# Designing a minibinder for a DUF222 protein

The target is a DUF222 domain-containing protein from Actinopolymorpha alba.

Target sequence: MDSTSADAGRHRFSVLVERIRARLAEESGALLWSVPGDELTDLLTSLEALSAQLEALQLQVIREADRQDLGRTAGATSTAALLSSLLRMRPEHARAAVRLANDLDTALPLVQLALNAGEISADHARVIAKSDP

Starting binder sequence: HSMSSKAKRKERRRLKKQMRKLQREYRKAVDKQKAEAAENGEDEEENAAELAKIAKKYLRKFRALFRKLEAAQ

Predicted complex (target, then binder):
């Protein structure tokens, strides 16, 4: 809870991500030797779902960055160029991420909801969005 | 498991078409709820609860289609 006035002026997603990162860092030293096998399988499943939820959040942020034309104001030629530079993504992956983010917002809201809930992966979302030849 | 590669591709196209139709239906249901909430003077909390119910209903239908799509891969 440091910087309460900074939190008061911040979007809820910024606060959420900061808290998740802090909790992960705090718990990173926990030992797993005594965890039963069935709990390990549940944990693996839950971690996969959490990974999908984080990707869903990132796609929402990418969509908003594209809507605001953030790439232009940051001196990049496009949102994809900004992502490639900022996140060290391959250009083709950055372009695909921007396309997916826009597709989820405009045509695939249930895919976005499923991804938000951790019920599908980002790879699944890409399969659903892709035209079949 | 006996489906040919061509038959699987046709099934995937069919399922994706159904998924897109389901998403249009979801959007219509959301729009209808928002219009009804405004007409009936529902507060923000009541409207959010109804929208959450709609999302849950359609997500369940989406899951069923997604499982079929996975099987057609």
């Amino acid at each position: 809870m440091d910087s309460t006035s900074a939190d008061a002026g911040r979007h809820r997603f910024s606060v959420l991500v900061e808290r998740i990162r802090a909790r992960l860092a705090e718990e990173s030293g926990a030992l797993l030797w005594s965890v039963p096998g069935d709990e390990l399988t549940d944990l693996l499943t839950s971690l996969e779902a959490l990974s999908a939820q984080l990707e869903a959040l990132q796609l929402q942020v990418i969509r908003e960055a594209d809507r605001q034309d953030l790439g232009r104001t940051a001196g990049a030629t496009s949102t994809a160029a900004l992502l490639s530079s900022l996140l060290r993504m391959r250009p083709e992956h950055a372009r695909a991420a921007v396309r997916l983010a826009n597709d989820l917002d405009t045509a695939l809201p249930l895919v976005q909801l499923a991804l938000n809930a951790g019920e599908i992966s980002a790879d699944h979302a890409r399969v659903i969005a892709k035209s079949d030849p | 498991h006996s489906m040919s590669s061509k038959a699987k591709r046709k099934e995937r196209r069919r399922l994706k078409k159904q998924m897109r139709k389901l998403q249009r239906e979801y959007r219509k249901a959301v729009d209808k709820q928002k219009a009804e909430a405004a007409e009936n003077g529902e507060d923000e909390e009541e409207n959010a609860a109804e929208l959450a119910k709609i999302a849950k209903k359609y997500l369940r239908k989406f899951r069923a289609l997604f499982r079929k799509l996975e099987a057609a891969q």

All structures and binding outcomes here are computer predictions, not measurements.

## Round 1

Q: In the binder's first helix, Gln23 lies against target Leu108, Pro109 and Leu110 and hydrogen-bonds to the Leu110 backbone. Is changing glutamine 23 to phenylalanine predicted to worsen binding?

A: Yes, greatly, and no reliable complex emerges. The ring cannot supply that hydrogen bond and may be too bulky. The starting sequence remains the working design.

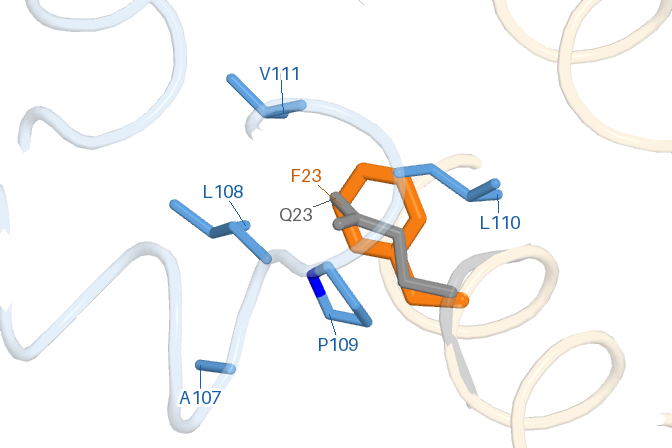
Glutamine 23 to phenylalanine near target Leu108 through Val111, with old side chains gray, new ones orange and target residues blue. Only one of the repeated predictions is pictured each time, with dashes for its possible hydrogen bonds; the discussion ignores those that don't recur across predictions.

## Round 2

Q: In the binder's second helix, Phe62 contacts target Leu110, Val111, Ala114, Ile120 and Ile128, while Arg63 forms a salt bridge with target Glu119. Does changing phenylalanine 62 to glutamate and arginine 63 to tyrosine strengthen predicted binding?

A: No, it is far weaker, with no dependable pose. Placing a charge against a hydrophobic patch and removing a salt bridge could each be costly.

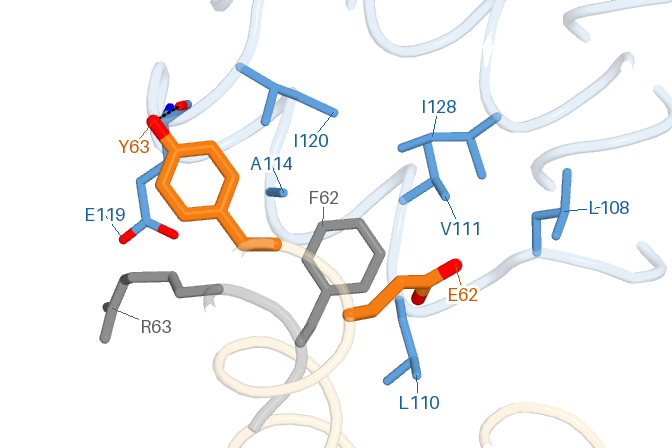
Phenylalanine 62 to glutamate and arginine 63 to tyrosine, near target Leu110, Glu119 and Ile120.

## Round 3

Q: Binder Tyr26, in the first helix, touches target Pro109, Leu110 and Leu113; Phe66, in the second, touches target Ile120, His124 and Ile128. Would skipping tyrosine 26 to phenylalanine plus phenylalanine 66 to leucine mean missing a better predicted binder?

A: No, predicted binding falls sharply and the placement becomes uncertain. Leucine may cover too little surface, but the lost tyrosine hydroxyl could also matter.

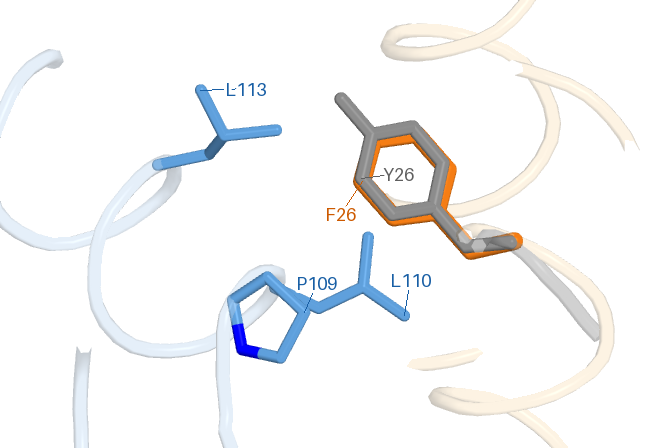
Tyrosine 26 to phenylalanine beside target Pro109, Leu110 and Leu113.

## Round 4

Q: Binder Lys16, in the first helix, touches target Ile128, pairs with Asp132 and hydrogen-bonds to the Val127 and Lys130 backbones. Binder Gln23 bonds to target Leu110, Phe66 meets target Ile120, His124 and Ile128, and loop residue Asp43 has no stable contact. Do lysine 16 to leucine, glutamine 23 to glutamate, aspartate 43 to serine and phenylalanine 66 to tyrosine worsen predicted binding?

A: No, they improve it, and all four enter the working design. Leu16 rests on target Ile128 and Ser131, Tyr66 hydrogen-bonds to target His124, and Ser43 stays clear. Glu23 bonds to the backbones of both target Leu110 and Val111, plausibly because a carboxylate suits exposed NH groups at a helix's start. No single change can claim the gain.

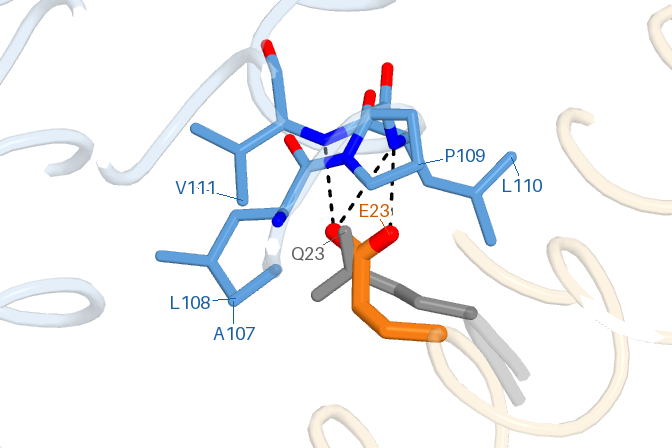
Glutamine 23 to glutamate beside target Ala107 through Val111.

## Round 5

Q: Binder Leu16 now touches target Ile128 and Ser131, and Glu23 bonds to target Leu110 and Val111. Does reverting leucine 16 to lysine and glutamate 23 to glutamine give a stronger predicted binder?

A: No, a much weaker one. Lys16 recovers its backbone bonds and salt bridge to target Asp132, but Gln23 loses the bond to target Val111. At least one of Leu16 and Glu23 evidently matters, and both stay.

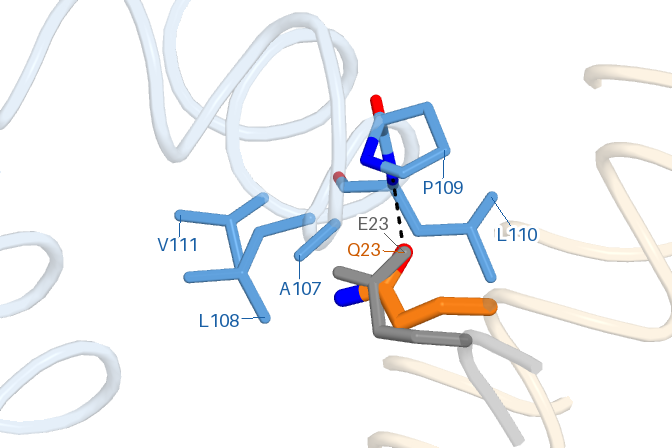
Glutamate 23 to glutamine beside target Leu110 and Val111.

## Round 6

Q: The binder's last residue, Gln73, hydrogen-bonds to target His124. Would passing over glutamine 73 to glutamate forfeit a predicted improvement?

A: Yes, it is predicted to bind better and joins the working design. Glu73 keeps the bond and also nestles against the histidine, whose ring may prefer a charged acceptor.

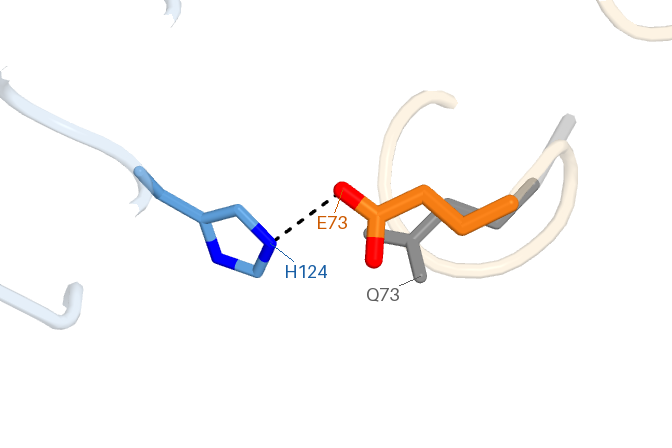
Glutamine 73 to glutamate beside target His124.

## Round 7

Q: In the binder's first helix, Met19 touches target Ile128 and Glu23 bonds to target Leu110 and Val111. Are methionine 19 to tryptophan and glutamate 23 to phenylalanine expected to weaken binding?

A: Yes, severely. The binder docks differently, with Trp19 on target Leu110, Leu113 and Ala114, and Phe23 reaching target Ile120. The new packing apparently cannot replace the original arrangement.

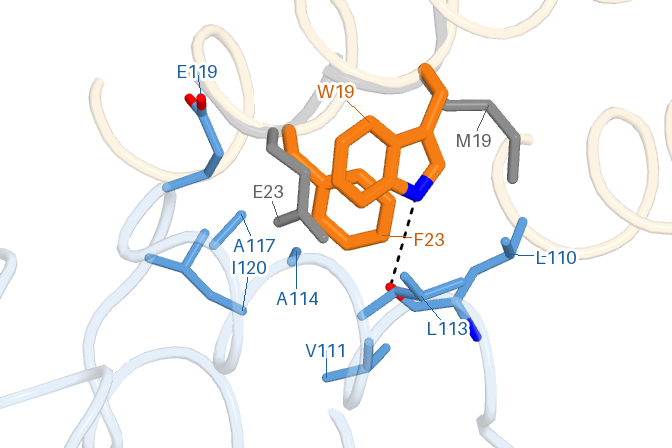
Methionine 19 to tryptophan and glutamate 23 to phenylalanine near target Leu110, Ala114 and Ile120, with the old binder overlaid on the new pose.

## Round 8

Q: Along the same helix, binder Leu22 touches target Leu110, and Arg27 touches target Ala107 and Pro109. Do leucine 22 to lysine and arginine 27 to tyrosine strengthen predicted binding?

A: No, it is equivalent, and neither is adopted. Lys22 still meets target Leu110, probably through its carbon chain. Tyr27 only grazes target Thr106, suggesting that Arg27's contacts are dispensable.

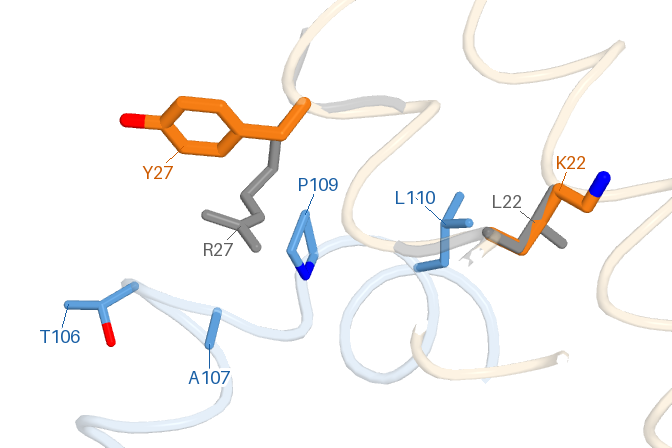
Leucine 22 to lysine and arginine 27 to tyrosine near target Thr106, Pro109 and Leu110.

## Round 9

Q: Binder Leu22 rests on target Leu110, and Arg63 pairs with target Glu119. Would discarding leucine 22 to glutamine plus arginine 63 to alanine sacrifice a better predicted binder?

A: No, predicted binding drops steeply. Both replacements scarcely reach their partners. The missing salt bridge is a likely cause, though reduced packing at position 22 may contribute.

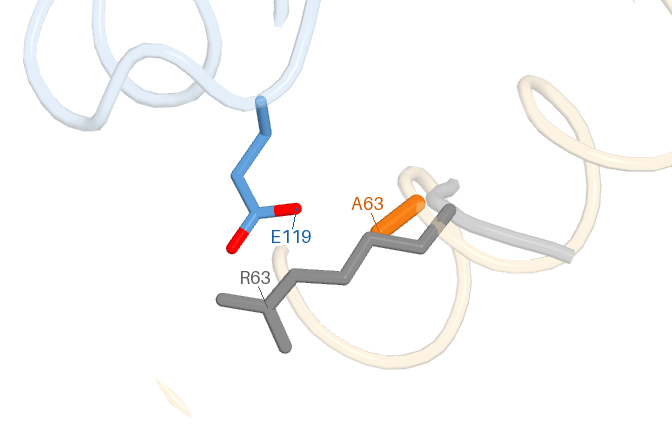
Arginine 63 to alanine opposite target Glu119.

## Round 10

Q: Binder Ala55, in the second helix, just brushes target Leu113. Is alanine 55 to tyrosine predicted to bind worse?

A: Yes, worse. Tyr55 packs against target Leu113, but binder Leu59 loses target Leu110, and binder Arg27 loses target Ala107 and Pro109. The ring may nudge the binder out of position.

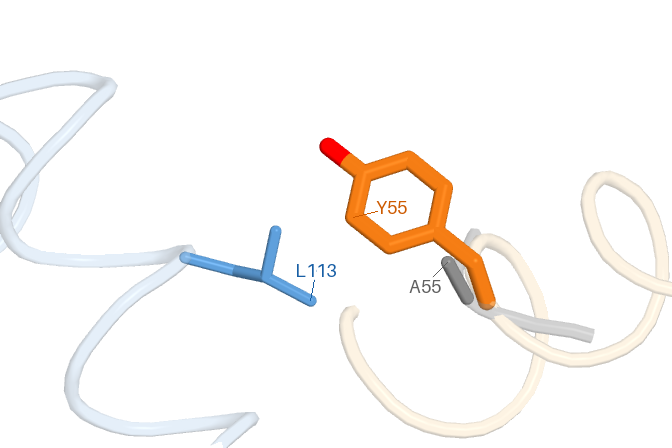
Alanine 55 to tyrosine beside target Leu113.

## Round 11

Q: Binder Arg20, in the first helix, touches target Leu108 and bonds to the Ile128 and Ala129 backbones. Binder Leu59, in the second, covers target Leu110, Leu113 and Ala114. Do arginine 20 to valine and leucine 59 to tyrosine make a stronger predicted binder?

A: No, an equivalent one, so the working design stands. Val20 shifts to target Ser131 and Asp132, while Tyr59 gives up target Leu110 and hydrogen-bonds to Glu119. Gains and losses may cancel.

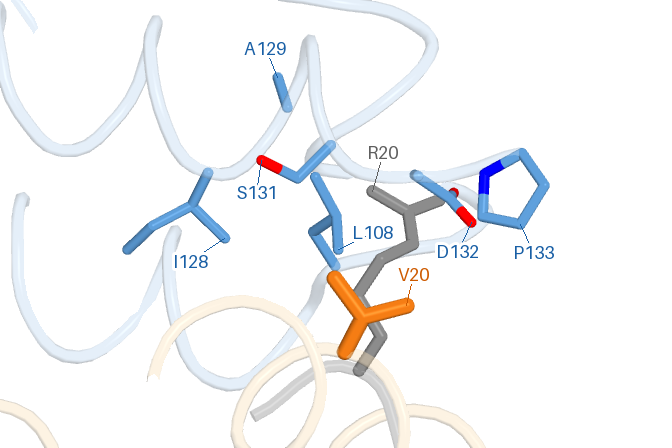
Arginine 20 to valine near target Leu108, Ile128, Ser131 and Asp132.

## Round 12

Q: Binder Phe62 sits on target Leu110, Val111 and Ala114. Would leaving out phenylalanine 62 to tryptophan mean overlooking a predicted gain?

A: No, predicted binding is about the same, and Phe62 stays. Trp62 also reaches target Ile120, but binder Met19 loses target Ile128. The patch seems to accept a larger ring without rewarding it.

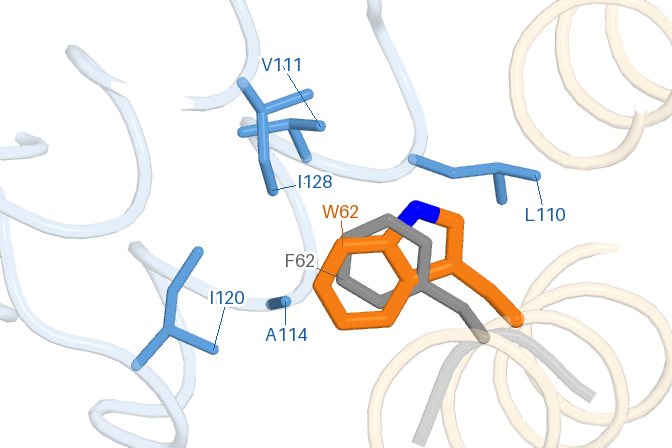
Phenylalanine 62 to tryptophan among target Leu110, Val111, Ala114 and Ile120.

## Round 13

Q: Binder Glu23 bonds to target Leu110 and Val111, and Arg27 touches target Ala107 and Pro109. Do glutamate 23 to aspartate and arginine 27 to histidine worsen predicted binding?

A: No, it is about equal, and neither is carried forward. Asp23 keeps both backbone bonds, while His27 retains only target Pro109. The carboxylate appears to matter more than side-chain length.

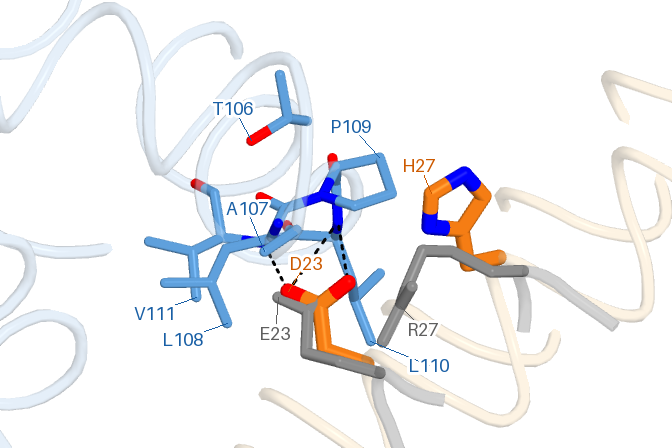
Glutamate 23 to aspartate and arginine 27 to histidine near target Pro109, Leu110 and Val111.

## Round 14

Q: Binder Arg20 touches target Leu108 and bonds to Ile128 and Ala129, while Ala52, in the binder's second helix, has no lasting contact. Are arginine 20 to histidine and alanine 52 to glycine predicted to strengthen binding?

A: Yes, and both enter the working design. His20 hydrogen-bonds to target Ser131 and the Ile128 backbone and leans on Pro133. Its compact polar ring may suit this spot, although Gly52, still out of contact, could help indirectly.

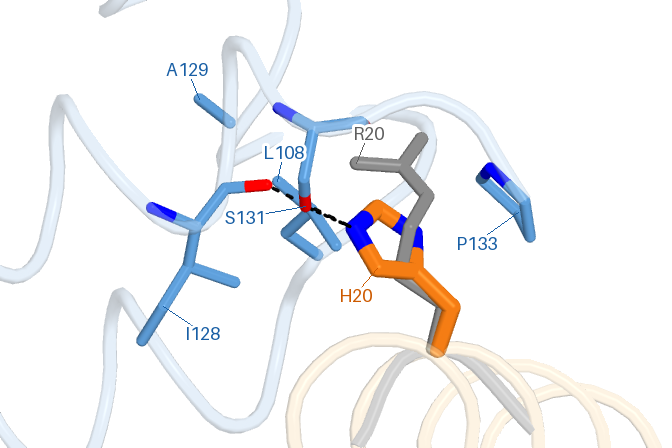
Arginine 20 to histidine near target Ile128, Ser131 and Pro133.

## Round 15

Q: Binder Phe62 covers target Leu110, Val111 and Ala114, while Tyr66 touches target Ile120 and bonds to His124. Would shelving phenylalanine 62 to tyrosine plus tyrosine 66 to methionine cost us a better predicted binder?

A: No, predicted binding is far poorer. Tyr62 loses target Ala114, and Met66 keeps its packing but not the hydrogen bond. That loss, a hydroxyl in the hydrophobic patch, or both could be responsible.

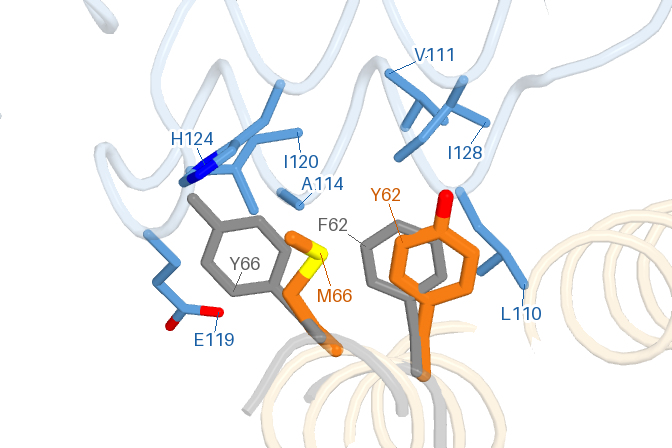
Phenylalanine 62 to tyrosine and tyrosine 66 to methionine near target Leu110, Ala114, Ile120 and His124.

## Round 16

Q: Binder Glu23 bonds to target Leu110 and Val111, and Arg27 to the target's Ala107 backbone. In the binder's second helix, Tyr58 touches target Leu110 and Glu70 skims target His124. Do glutamate 23 to methionine, arginine 27 to glutamate, tyrosine 58 to phenylalanine and glutamate 70 to serine weaken predicted binding?

A: Yes, drastically, leaving no trustworthy pose. Losing the carboxylate at 23 fits earlier rounds, but four simultaneous changes obscure the cause.

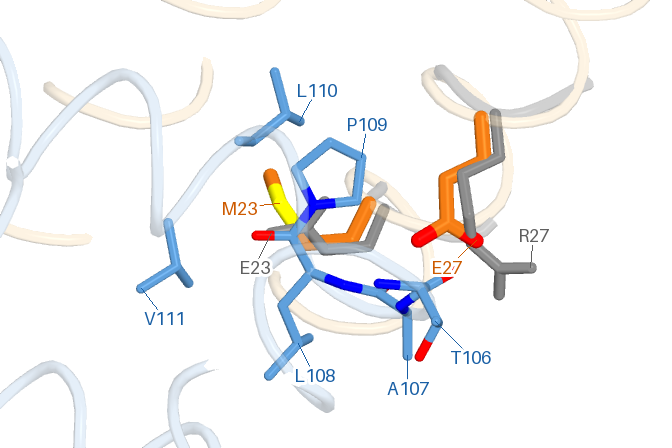
Glutamate 23 to methionine and arginine 27 to glutamate near target Thr106 through Val111, with the variant overlaid on the earlier pose.

## Round 17

Q: Besides its backbone bonds, binder Glu23 packs against target Leu108, Pro109 and Leu110. Is glutamate 23 to leucine, alone, a stronger predicted binder?

A: No, far weaker, with no convincing complex. This isolates position 23: despite its hydrophobic neighbors, it seems to need a hydrogen-bond acceptor.

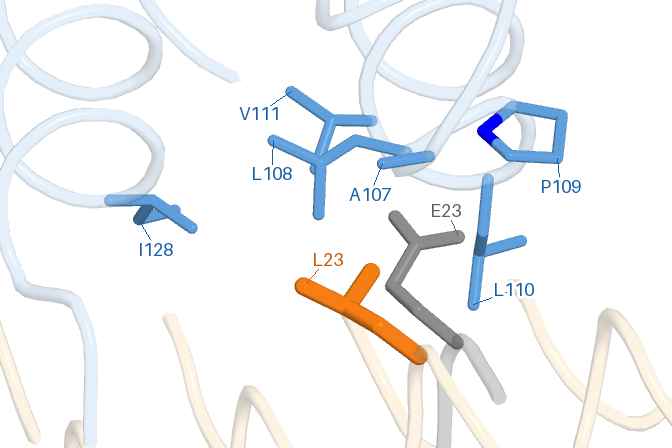
Glutamate 23 to leucine beside target Leu108 through Val111.

## Round 18

Q: Binder Lys17, in the first helix, touches target Pro133. Binder Leu22 meets target Leu110, Ala55 brushes target Leu113, and Leu59 covers target Leu110, Leu113 and Ala114. Would dropping lysine 17 to glutamate, leucine 22 to glutamine, alanine 55 to phenylalanine and leucine 59 to glutamine mean missing a predicted improvement?

A: No, predicted binding declines. Phe55 packs against target Leu110 and Leu113, but Glu17 loses contact and both glutamines barely reach the target. The added ring probably cannot offset losing two leucines.

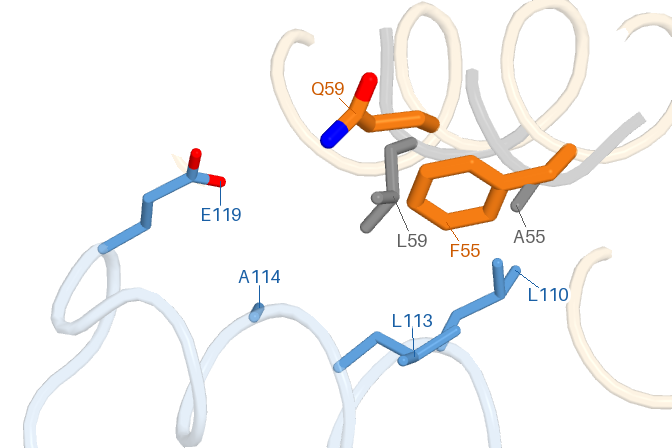
Alanine 55 to phenylalanine and leucine 59 to glutamine near target Leu110, Leu113, Ala114 and Glu119.

## What the predictions favor

The best design comes from round 14. It is predicted to bind far better than the start, with a confidently modelled interface, and carries Leu16, His20, Glu23, Ser43, Gly52, Tyr66 and Glu73.

Final binder sequence: HSMSSKAKRKERRRLLKQMHKLEREYRKAVDKQKAEAAENGESEEENAAELGKIAKKYLRKFRALYRKLEAAE

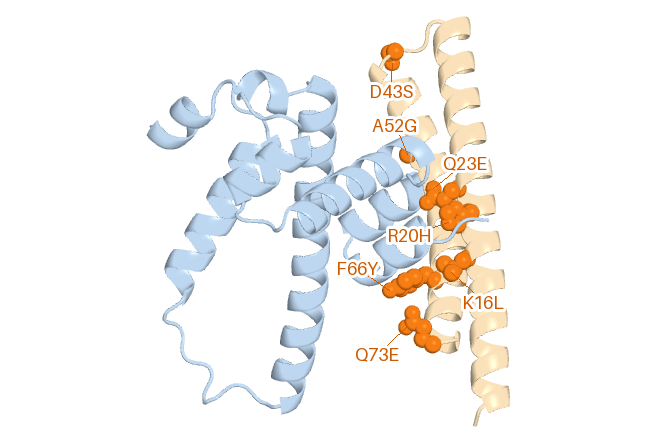
The final complex, with the target pale blue, the binder pale orange and changed side chains as orange spheres.

The predictions most clearly favor a carboxylate at binder position 23, bonding to the target's Leu110 and Val111 backbone. Around target Leu110, they favor packing from binder Leu22, Tyr26, Tyr58 and Leu59, with phenylalanine or tryptophan at 62.

Polar partners complete the modelled interface: binder Arg63 for target Glu119, and binder Tyr66 and Glu73 for target His124. Near target Ile128 and Ser131, the favored binder residues are Leu16, Met19 and His20. Apart from Glu73, this support comes from combined changes or contacts alone. Binder position 27 appears tolerant.

The predictions argue against hydrophobic residues at binder position 23 and bulky rings at 55. Less directly, they disfavor glutamate or tyrosine at 62, losing the arginine at 63, and nonaromatic residues at 66.